# An antibody Fv against a BolA family regulator

The surface this binder covers is a mostly helical patch on a BolA family transcriptional regulator from Vitrella brassicaformis, where positively charged side chains lie beside hydrophobic ones. Nothing here was measured: all structures and effects on binding are predictions from a model.

Target sequence: MGPVYDAIERKLTEELSPTSLEIVDESAGHADHLGMQEEPHKFAGGETHFRIDVTSEMFEGLSRVKRHQLVYKILDEEIKNAIHAISINAQAPE

Starting binder: VH: QVQLQETGGGLVQPGASMKLSCKASGFALRKTEIYWVRQRPGQGLEWVAWIQVRLGITDYNDKVKGRATITRDTSSNTAYLQMSSLTSEDTAVYYCARAYDFIDYWGQGTTVTVSS VL: DIVLTQTPLTLPVSPGQRATISCRASQSTFFDGRDLLQWYQQKPGQPPKLLVYWSDNLESGVPARFSGSGSGTDFTLTIHPVEPEDFATYFCQQDLLFQLTFGGGTKLEIK

Structure prediction before any mutation:
Amino acid sequence: MGPVYDAIERKLTEELSPTSLEIVDESAGHADHLGMQEEPHKFAGGETHFRIDVTSEMFEGLSRVKRHQLVYKILDEEIKNAIHAISINAQAPE
Amino acid sequence: QVQLQETGGGLVQPGASMKLSCKASGFALRKTEIYWVRQRPGQGLEWVAWIQVRLGITDYNDKVKGRATITRDTSSNTAYLQMSSLTSEDTAVYYCARAYDFIDYWGQGTTVTVSS
Amino acid sequence: DIVLTQTPLTLPVSPGQRATISCRASQSTFFDGRDLLQWYQQKPGQPPKLLVYWSDNLESGVPARFSGSGSGTDFTLTIHPVEPEDFATYFCQQDLLFQLTFGGGTKLEIK
């Protein structure tokens, strides 16, 4: 697992104490994406596309919009510097 | 009855610090976000600070970053704003405001006057 | 930073007429299927009061003569018909990623 993956896992674990966390690096399916051809230095790490499934009681009472804003806030540095695309499924426990 | 009551305003000297309180009643502060927003005399609204109350995650307007601290005490249902190094530009009415998805309720405000 | 520019700054109208207030954002306020833009009313000596959230949703208890519209960067608050109690200052506001900015305000005045 690369450094962006490790940072995502660490930050979401620290801030949200999730009961379930799945992080999938989907960058291999996007390696010849036009954006990578135009900005190769931004994609040099190879970790640019992620799907995140996270369950945390910290999401209780929050709308989907607020849950997503919160994840974006926690991952602000990674989204600015490496991640080109992110897909989030943020759930409260049943 | 939903209420937000700001206290702690008044006359302060330049260079001093202040601590404002925002007491919530009629709802649990823990389930919300709290914003501090200020309004200079005769002027518009300016965001100061934000806190996600349950998590304690915060953010600040660049104009006050480094000298402002937003905190909360969920057991007393109260949020706080501390600011240091006050200048005349900090003279304003300070509102606390709650948000679930967006700000839907504002307190009455407390006036801070920084006089030279 | 998302700059919100309101026009006009002052809007003279007579009771019974239509008032239209514009808010233009320097960047899109769109996030996760919604425009994160609100409208507030403020009367002198009072805190702001929520009228419209997420561009076009009327807050509970707000009279139906208020309506919001727009998407992306261009938003409108409409008051029709204007009532005597509507003379106040109106602000648009965005809260994308928790960093609030406000429009400069539009003062609705009796003509």

Binder residues carry HC or LC for the heavy or light chain, each numbered sequentially, and residues without a prefix belong to the target. Each variant is built on the reference, the best design so far, and compared with it.

## The helix from V65 to K73

The first variant is HC Y35D + HC W50L + LC L97Q. HC Y35 grazes K66, HC W50 grazes K73, and LC L97 packs on Q69. Edited this way, the binder is predicted to bind much less strongly, so the starting design remains the reference. Neither new HC residue holds a contact, and LC Q97 lies against Y72. Removing two aromatics and a leucine may weaken the support for the binding surface, though their shares cannot be separated.

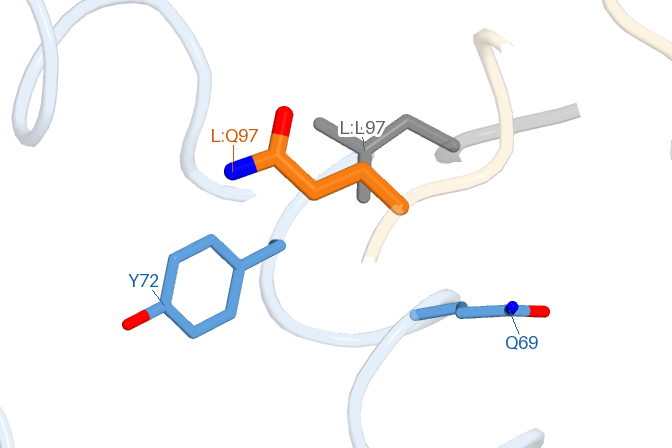
LC L97Q beside Q69 and Y72, with the old side chain gray, the new one orange and target residues blue. Each close-up shows one of several predicted models, with close polar atoms joined by dashes; the discussion ignores those that don't recur across predictions.

LC R34V replaces an arginine in CDR-L1 that packs on V65. With it, predicted binding goes up, and this becomes the reference. The valine still packs on V65, while HC W50 gains packing on K73 and HC I57 on I74. A small hydrophobic side chain probably suits V65 better than a positive charge close to R64 and K66.

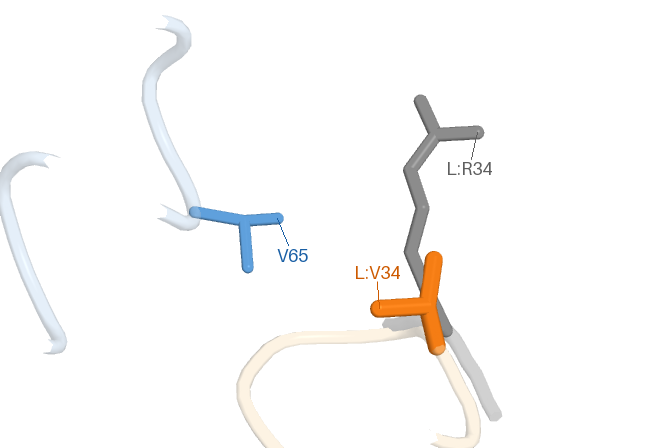
LC R34V beside V65.

## The heavy-chain loops and nearby light-chain positions

HC E33F + HC I57L changes a glutamate that forms a salt bridge with K66 and an isoleucine that packs on E15 and I74. For modelled binding, the pair is beneficial, and both are carried forward. HC F33 packs on L62, HC L57 packs on E15 and M58, and HC R54 gains a salt bridge with E57. These contacts may outweigh the lost bridge to K66, but neither substitution is tested alone.

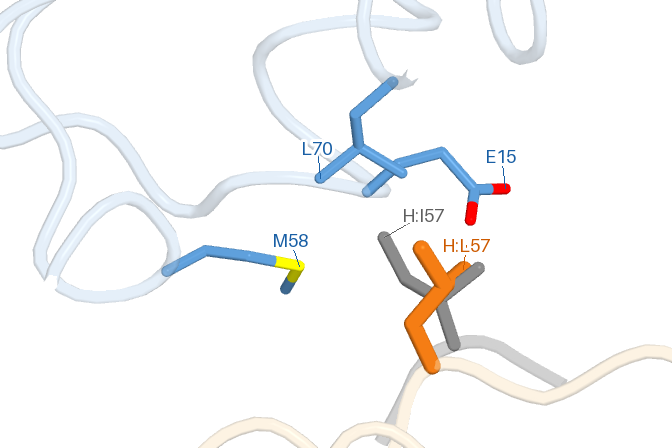
HC I57L with E15, M58 and L70, the old binder laid onto the new pose.

LC D35N + LC L100A alters two residues with no steady target contact. Predicted binding holds about steady, and the reference stays. The replacements make no steady contact either, which likely explains the tolerance.

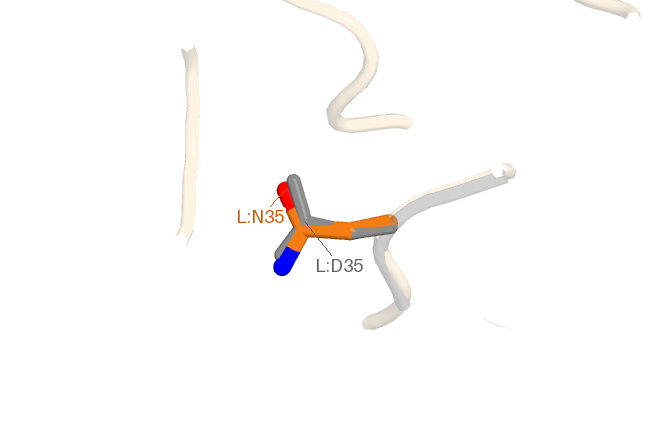
LC D35N, with no target residue close enough to be drawn.

HC D101E lengthens a CDR-H3 aspartate that hydrogen-bonds to S63, packs on S63 and K66, and bonds to K66 through its backbone. The short version is likely much worse binding, so the aspartate stays. Glutamate makes all the same contacts, so these do not explain the drop. Its extra methylene may be hard to fit here, and conserving charge is evidently no guarantee.

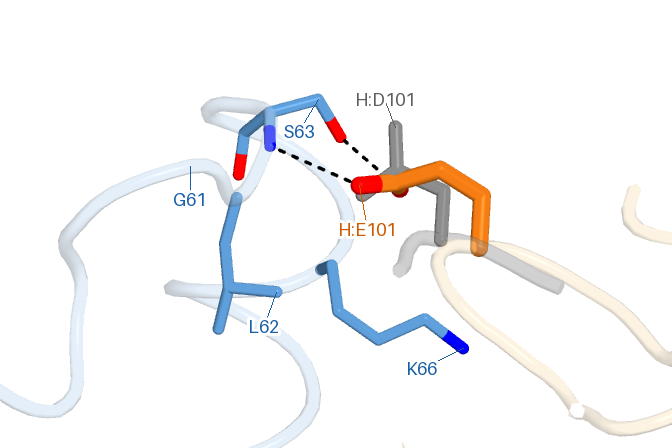
HC D101E among G61, L62, S63 and K66.

## Around R64, K66 and H68

In LC D32N + LC D95E + LC L97M, the two aspartates form salt bridges with R64 and K66 respectively. The leucine packs on Y72 and K73, and its backbone bonds to Q69. Under these substitutions, predicted binding is worse, and they are dropped. LC E95 keeps its bridge, but LC N32 trades the R64 bridge for a hydrogen bond to H68, and LC M97 loses the packing on K73. Either loss could contribute.

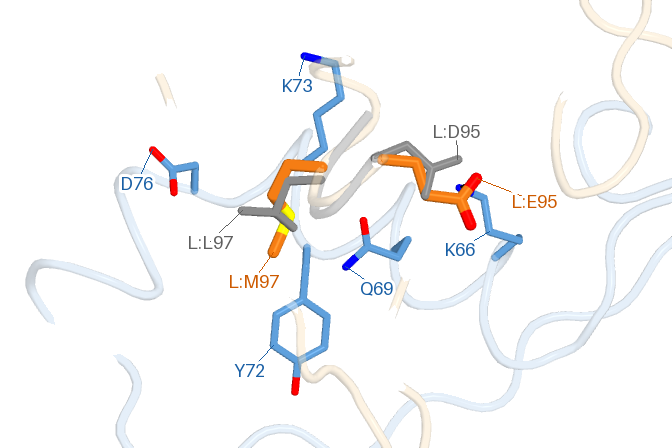
LC L97M and LC D95E near K66, Q69, Y72, K73 and D76.

HC D101S + LC F31D + LC F98H replaces the aspartate at S63 and two phenylalanines. LC F31 packs on H68, Q69 and Y72, and LC F98 on K66, Q69, L70 and K73. So edited, the binder is expected to bind far less strongly, and the reference stands. The model finds no reliable placement, so new contacts cannot be read. Stripping hydrophobic surface while disturbing the S63 contact is a plausible cause.

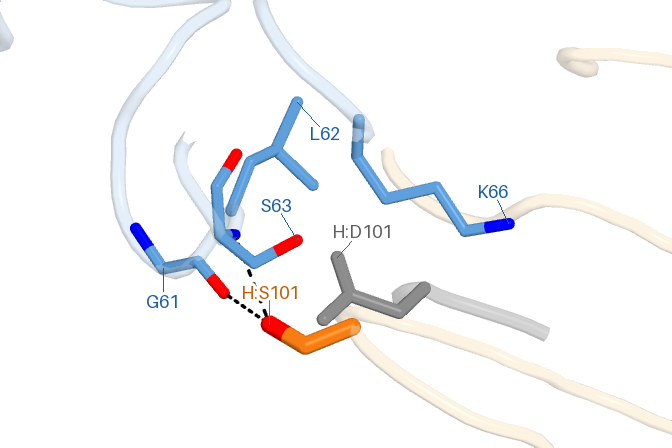
HC D101S with G61, L62, S63 and K66.

Next is HC F33D + LC D32E + LC Q99R. HC F33 packs on L62, LC D32 pairs with R64, and LC Q99 only brushes K73. When these are applied, computed binding goes up, and all three enter the reference. HC D33 restores a salt bridge with K66. LC E32 keeps the R64 bridge, adds a backbone hydrogen bond to that residue, and both bonds to and packs on H68. LC R99 remains marginal, while HC W50 and HC Q52 gain packing on L70. Well-placed acids probably suit this basic patch, although the credit belongs to the set.

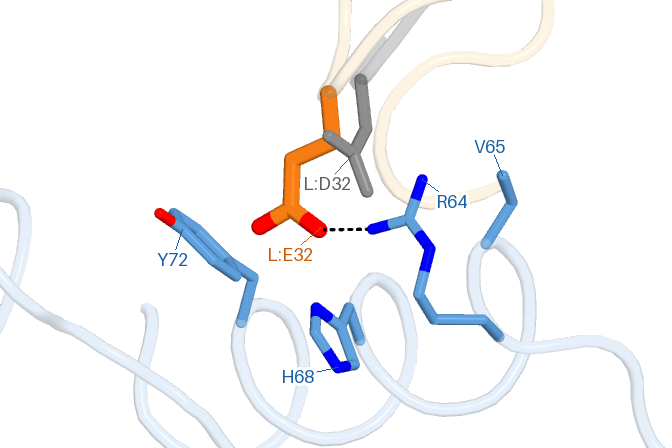
LC D32E beside R64, V65, H68 and Y72.

HC Y100F + LC F31Y removes one hydroxyl and adds another. HC Y100 bonds to K66 through its backbone, and LC F31 rests on H68, Q69 and Y72. As far as predicted binding goes, the exchange is neutral, and it is not kept. Both sets of contacts survive, and LC Y31 adds a hydrogen bond to H68. Neither hydroxyl appears decisive.

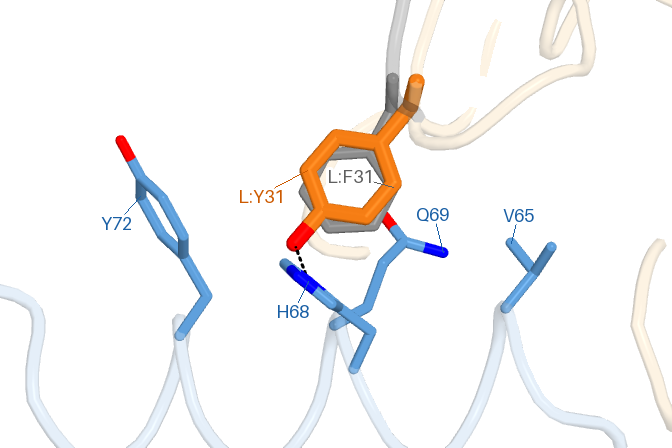
LC F31Y with V65, H68, Q69 and Y72.

## Around Q69, L70, Y72 and K73

HC D59P + LC L96F + LC L97N involves both chains. HC D59 packs on K73 and forms a salt bridge with it, and LC L96 grazes Q69. LC L97 packs on Y72 and K73, with backbone bonds to Q69 and K73. Modelled binding deteriorates sharply, leaving the reference unchanged. HC P59 and LC N97 hold no steady contact, LC F96 stays peripheral, and the binder shifts, losing the bridge from HC D33 to K66. Releasing K73 from two sides may be what unsettles it.

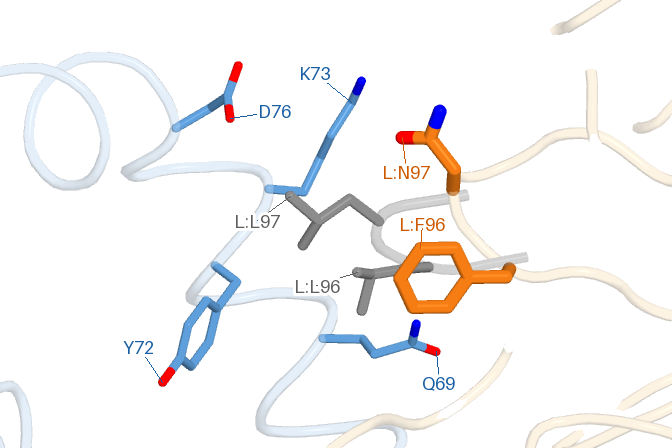
LC L97N and LC L96F near Q69, Y72, K73 and D76.

LC F31V + LC D95G + LC L96I changes the ring on H68, Q69 and Y72, plus two residues that now just skim Q69. In short, there is likely no real change in binding, and the reference stays. LC V31 packs only on H68, LC G95 makes a backbone bond to Q69, and LC I96 still skims it. The ring seems dispensable in this combination, perhaps because the new bond compensates.

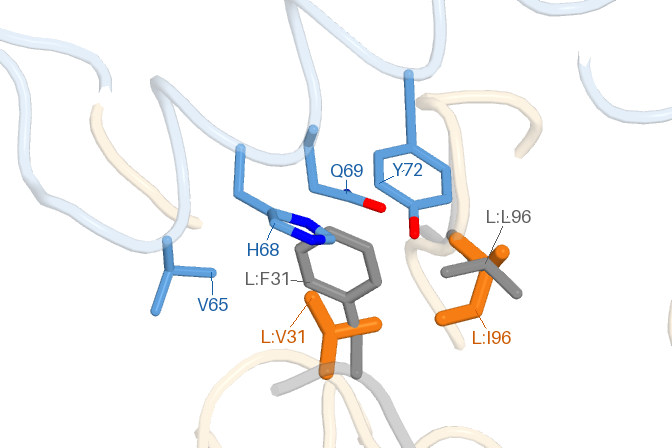
LC F31V and LC L96I with V65, H68, Q69 and Y72.

In HC R54K + HC D101G + LC L97R, the original arginine bonds to the E57 backbone and packs on M58, the aspartate bonds to S63, and the leucine lies across Y72 and K73. Under this set, expected binding is worse, and it is discarded. HC K54 keeps the arginine's contacts, but HC G101 loses S63, and LC R97 no longer packs on K73. The missing hydrogen bond and a positive charge beside K73 are both plausible costs.

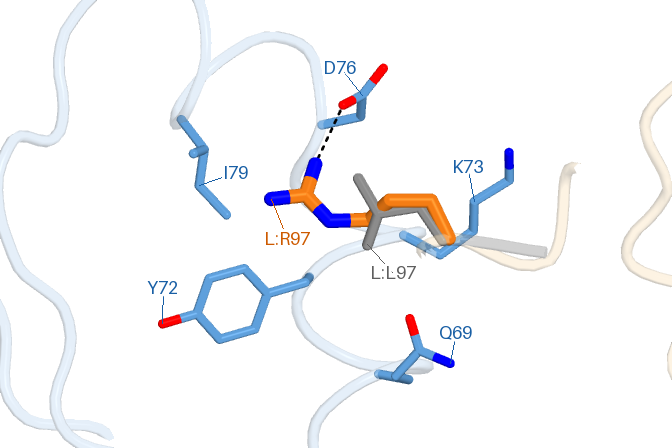
LC L97R near Q69, Y72, K73, D76 and I79.

LC L97I + LC F98S alters the CDR-L3 pair that together covers K66, Q69, L70, Y72 and K73. With these substitutions, the binder is predicted to bind less strongly, so neither is kept. LC I97 retains only a backbone bond to K73, and LC S98 has no steady contact. Serine is probably too small to replace the ring, and isoleucine's different branching may fit poorly.

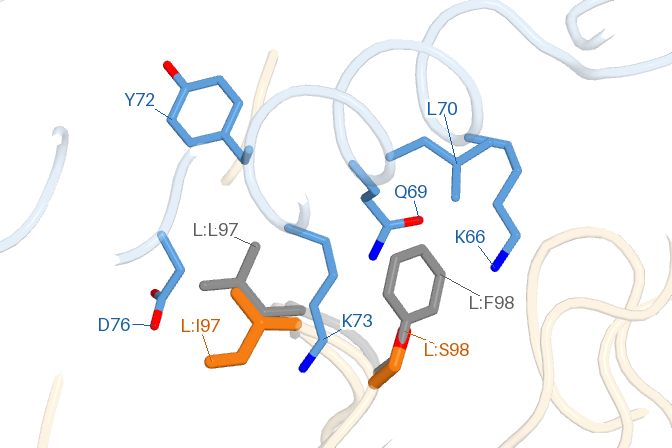
LC L97I and LC F98S with K66, Q69, L70, Y72, K73 and D76.

HC Q52I + HC L57F + LC L97Q changes a glutamine packed on L70, a leucine now only loosely near E15, L70, K73 and I74, and the leucine on Y72 and K73. Once they are applied, predicted binding falls steeply, and the reference holds. HC I52 still packs on L70, and HC F57 packs on E15, K73 and I74, but LC Q97 merely grazes Q69. Both variants containing LC L97Q fare much worse, which casts suspicion on it without isolating it.

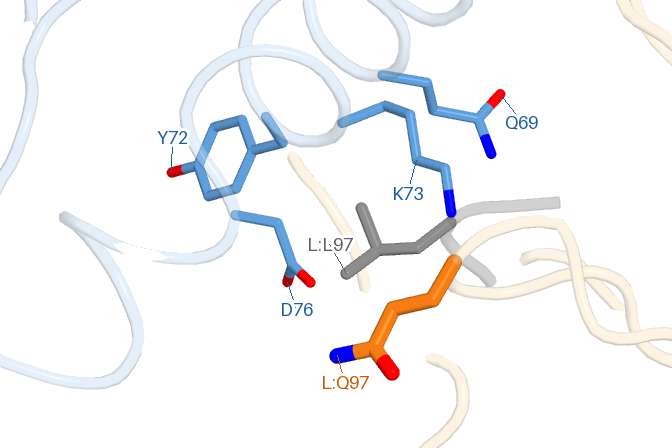
LC L97Q near Q69, Y72, K73 and D76.

HC D59N + LC L96W + LC L97F replaces the acid paired with K73, the leucine skimming Q69, and the leucine on Y72 and K73. For computed binding, the combination is detrimental, and it is set aside. HC N59 hardly reaches K73, LC W96 has no steady contact, and LC F97 packs on Q69 and Y72 without the backbone bonds. Added bulk apparently cannot make up for a looser hold on K73.

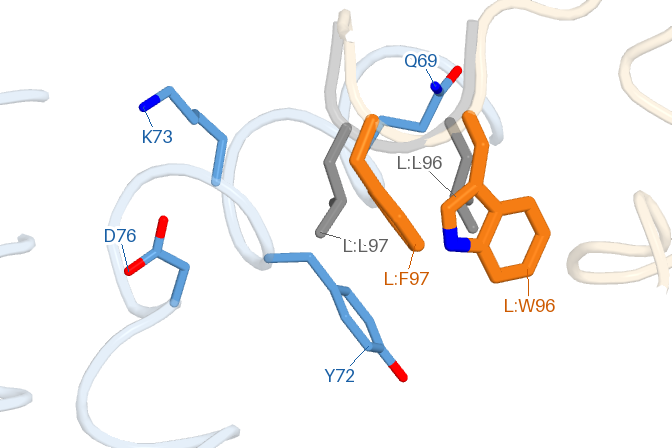
LC L97F and LC L96W near Q69, Y72, K73 and D76.

HC D59Y + LC L96W + LC F98E changes the same acid, the leucine skimming Q69, and the ring on K66, Q69, L70 and K73. Predicted binding deteriorates greatly against the reference, which stays. HC Y59 packs on K73 without a salt bridge, and LC W96 only brushes Q69. LC E98 bridges to both K66 and K73 and bonds to Q69, yet it leaves L70, as do HC W50 and HC Q52. The new charge pairs probably fail to repay the lost packing and the cost of shedding water.

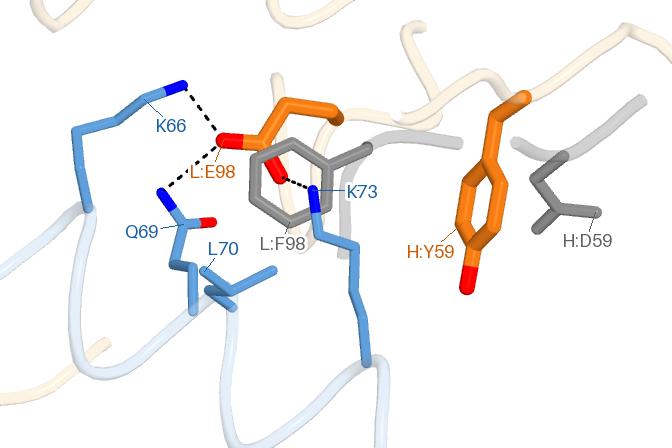
LC F98E and HC D59Y with K66, Q69, L70 and K73.

## The interface as a whole

The best design is the reference set by HC F33D + LC D32E + LC Q99R. Relative to the start, it carries HC E33D + HC I57L + LC D32E + LC R34V + LC Q99R. It is predicted to bind far better, and its interface is modelled with confidence.

Final binder: VH: QVQLQETGGGLVQPGASMKLSCKASGFALRKTDIYWVRQRPGQGLEWVAWIQVRLGLTDYNDKVKGRATITRDTSSNTAYLQMSSLTSEDTAVYYCARAYDFIDYWGQGTTVTVSS VL: DIVLTQTPLTLPVSPGQRATISCRASQSTFFEGVDLLQWYQQKPGQPPKLLVYWSDNLESGVPARFSGSGSGTDFTLTIHPVEPEDFATYFCQQDLLFRLTFGGGTKLEIK

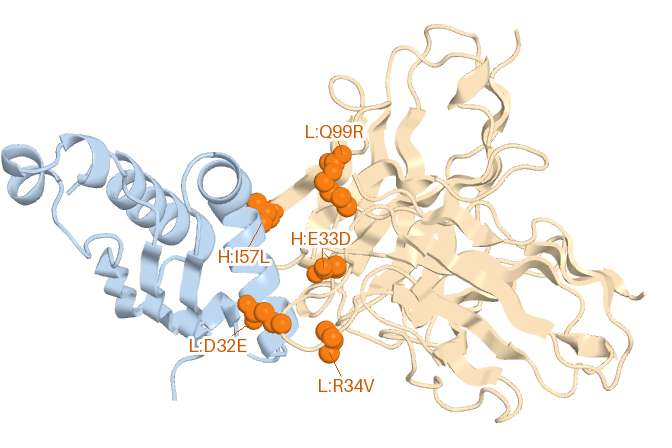
The final complex, with the target pale blue, the binder pale orange and side chains that differ from the start as orange spheres.

The predictions favor hydrophobic cover on the target helix, flanked by acids. LC F98 and LC L97 supply the central packing from K66 to K73, supported by HC W50 and HC Q52 on L70 and HC L55 on L16, M58 and L70. Acids sit at LC E32 for R64 and H68, HC D33 for K66 and HC D59 for K73, although a phenylalanine at HC 33 also appears in an improved variant. The clearest single-position evidence favors valine over arginine at LC 34, against V65, and aspartate over glutamate at HC 101, against S63.

LC 31, LC 35, LC 95, LC 96, LC 100 and HC 100 tolerate some changes with little predicted effect. The predictions argue against lengthening HC D101, replacing LC L97, putting polar residues at LC 98, or removing the charge at HC 59. Every variant that does so fares worse, though for all but the first the evidence comes from combined substitutions.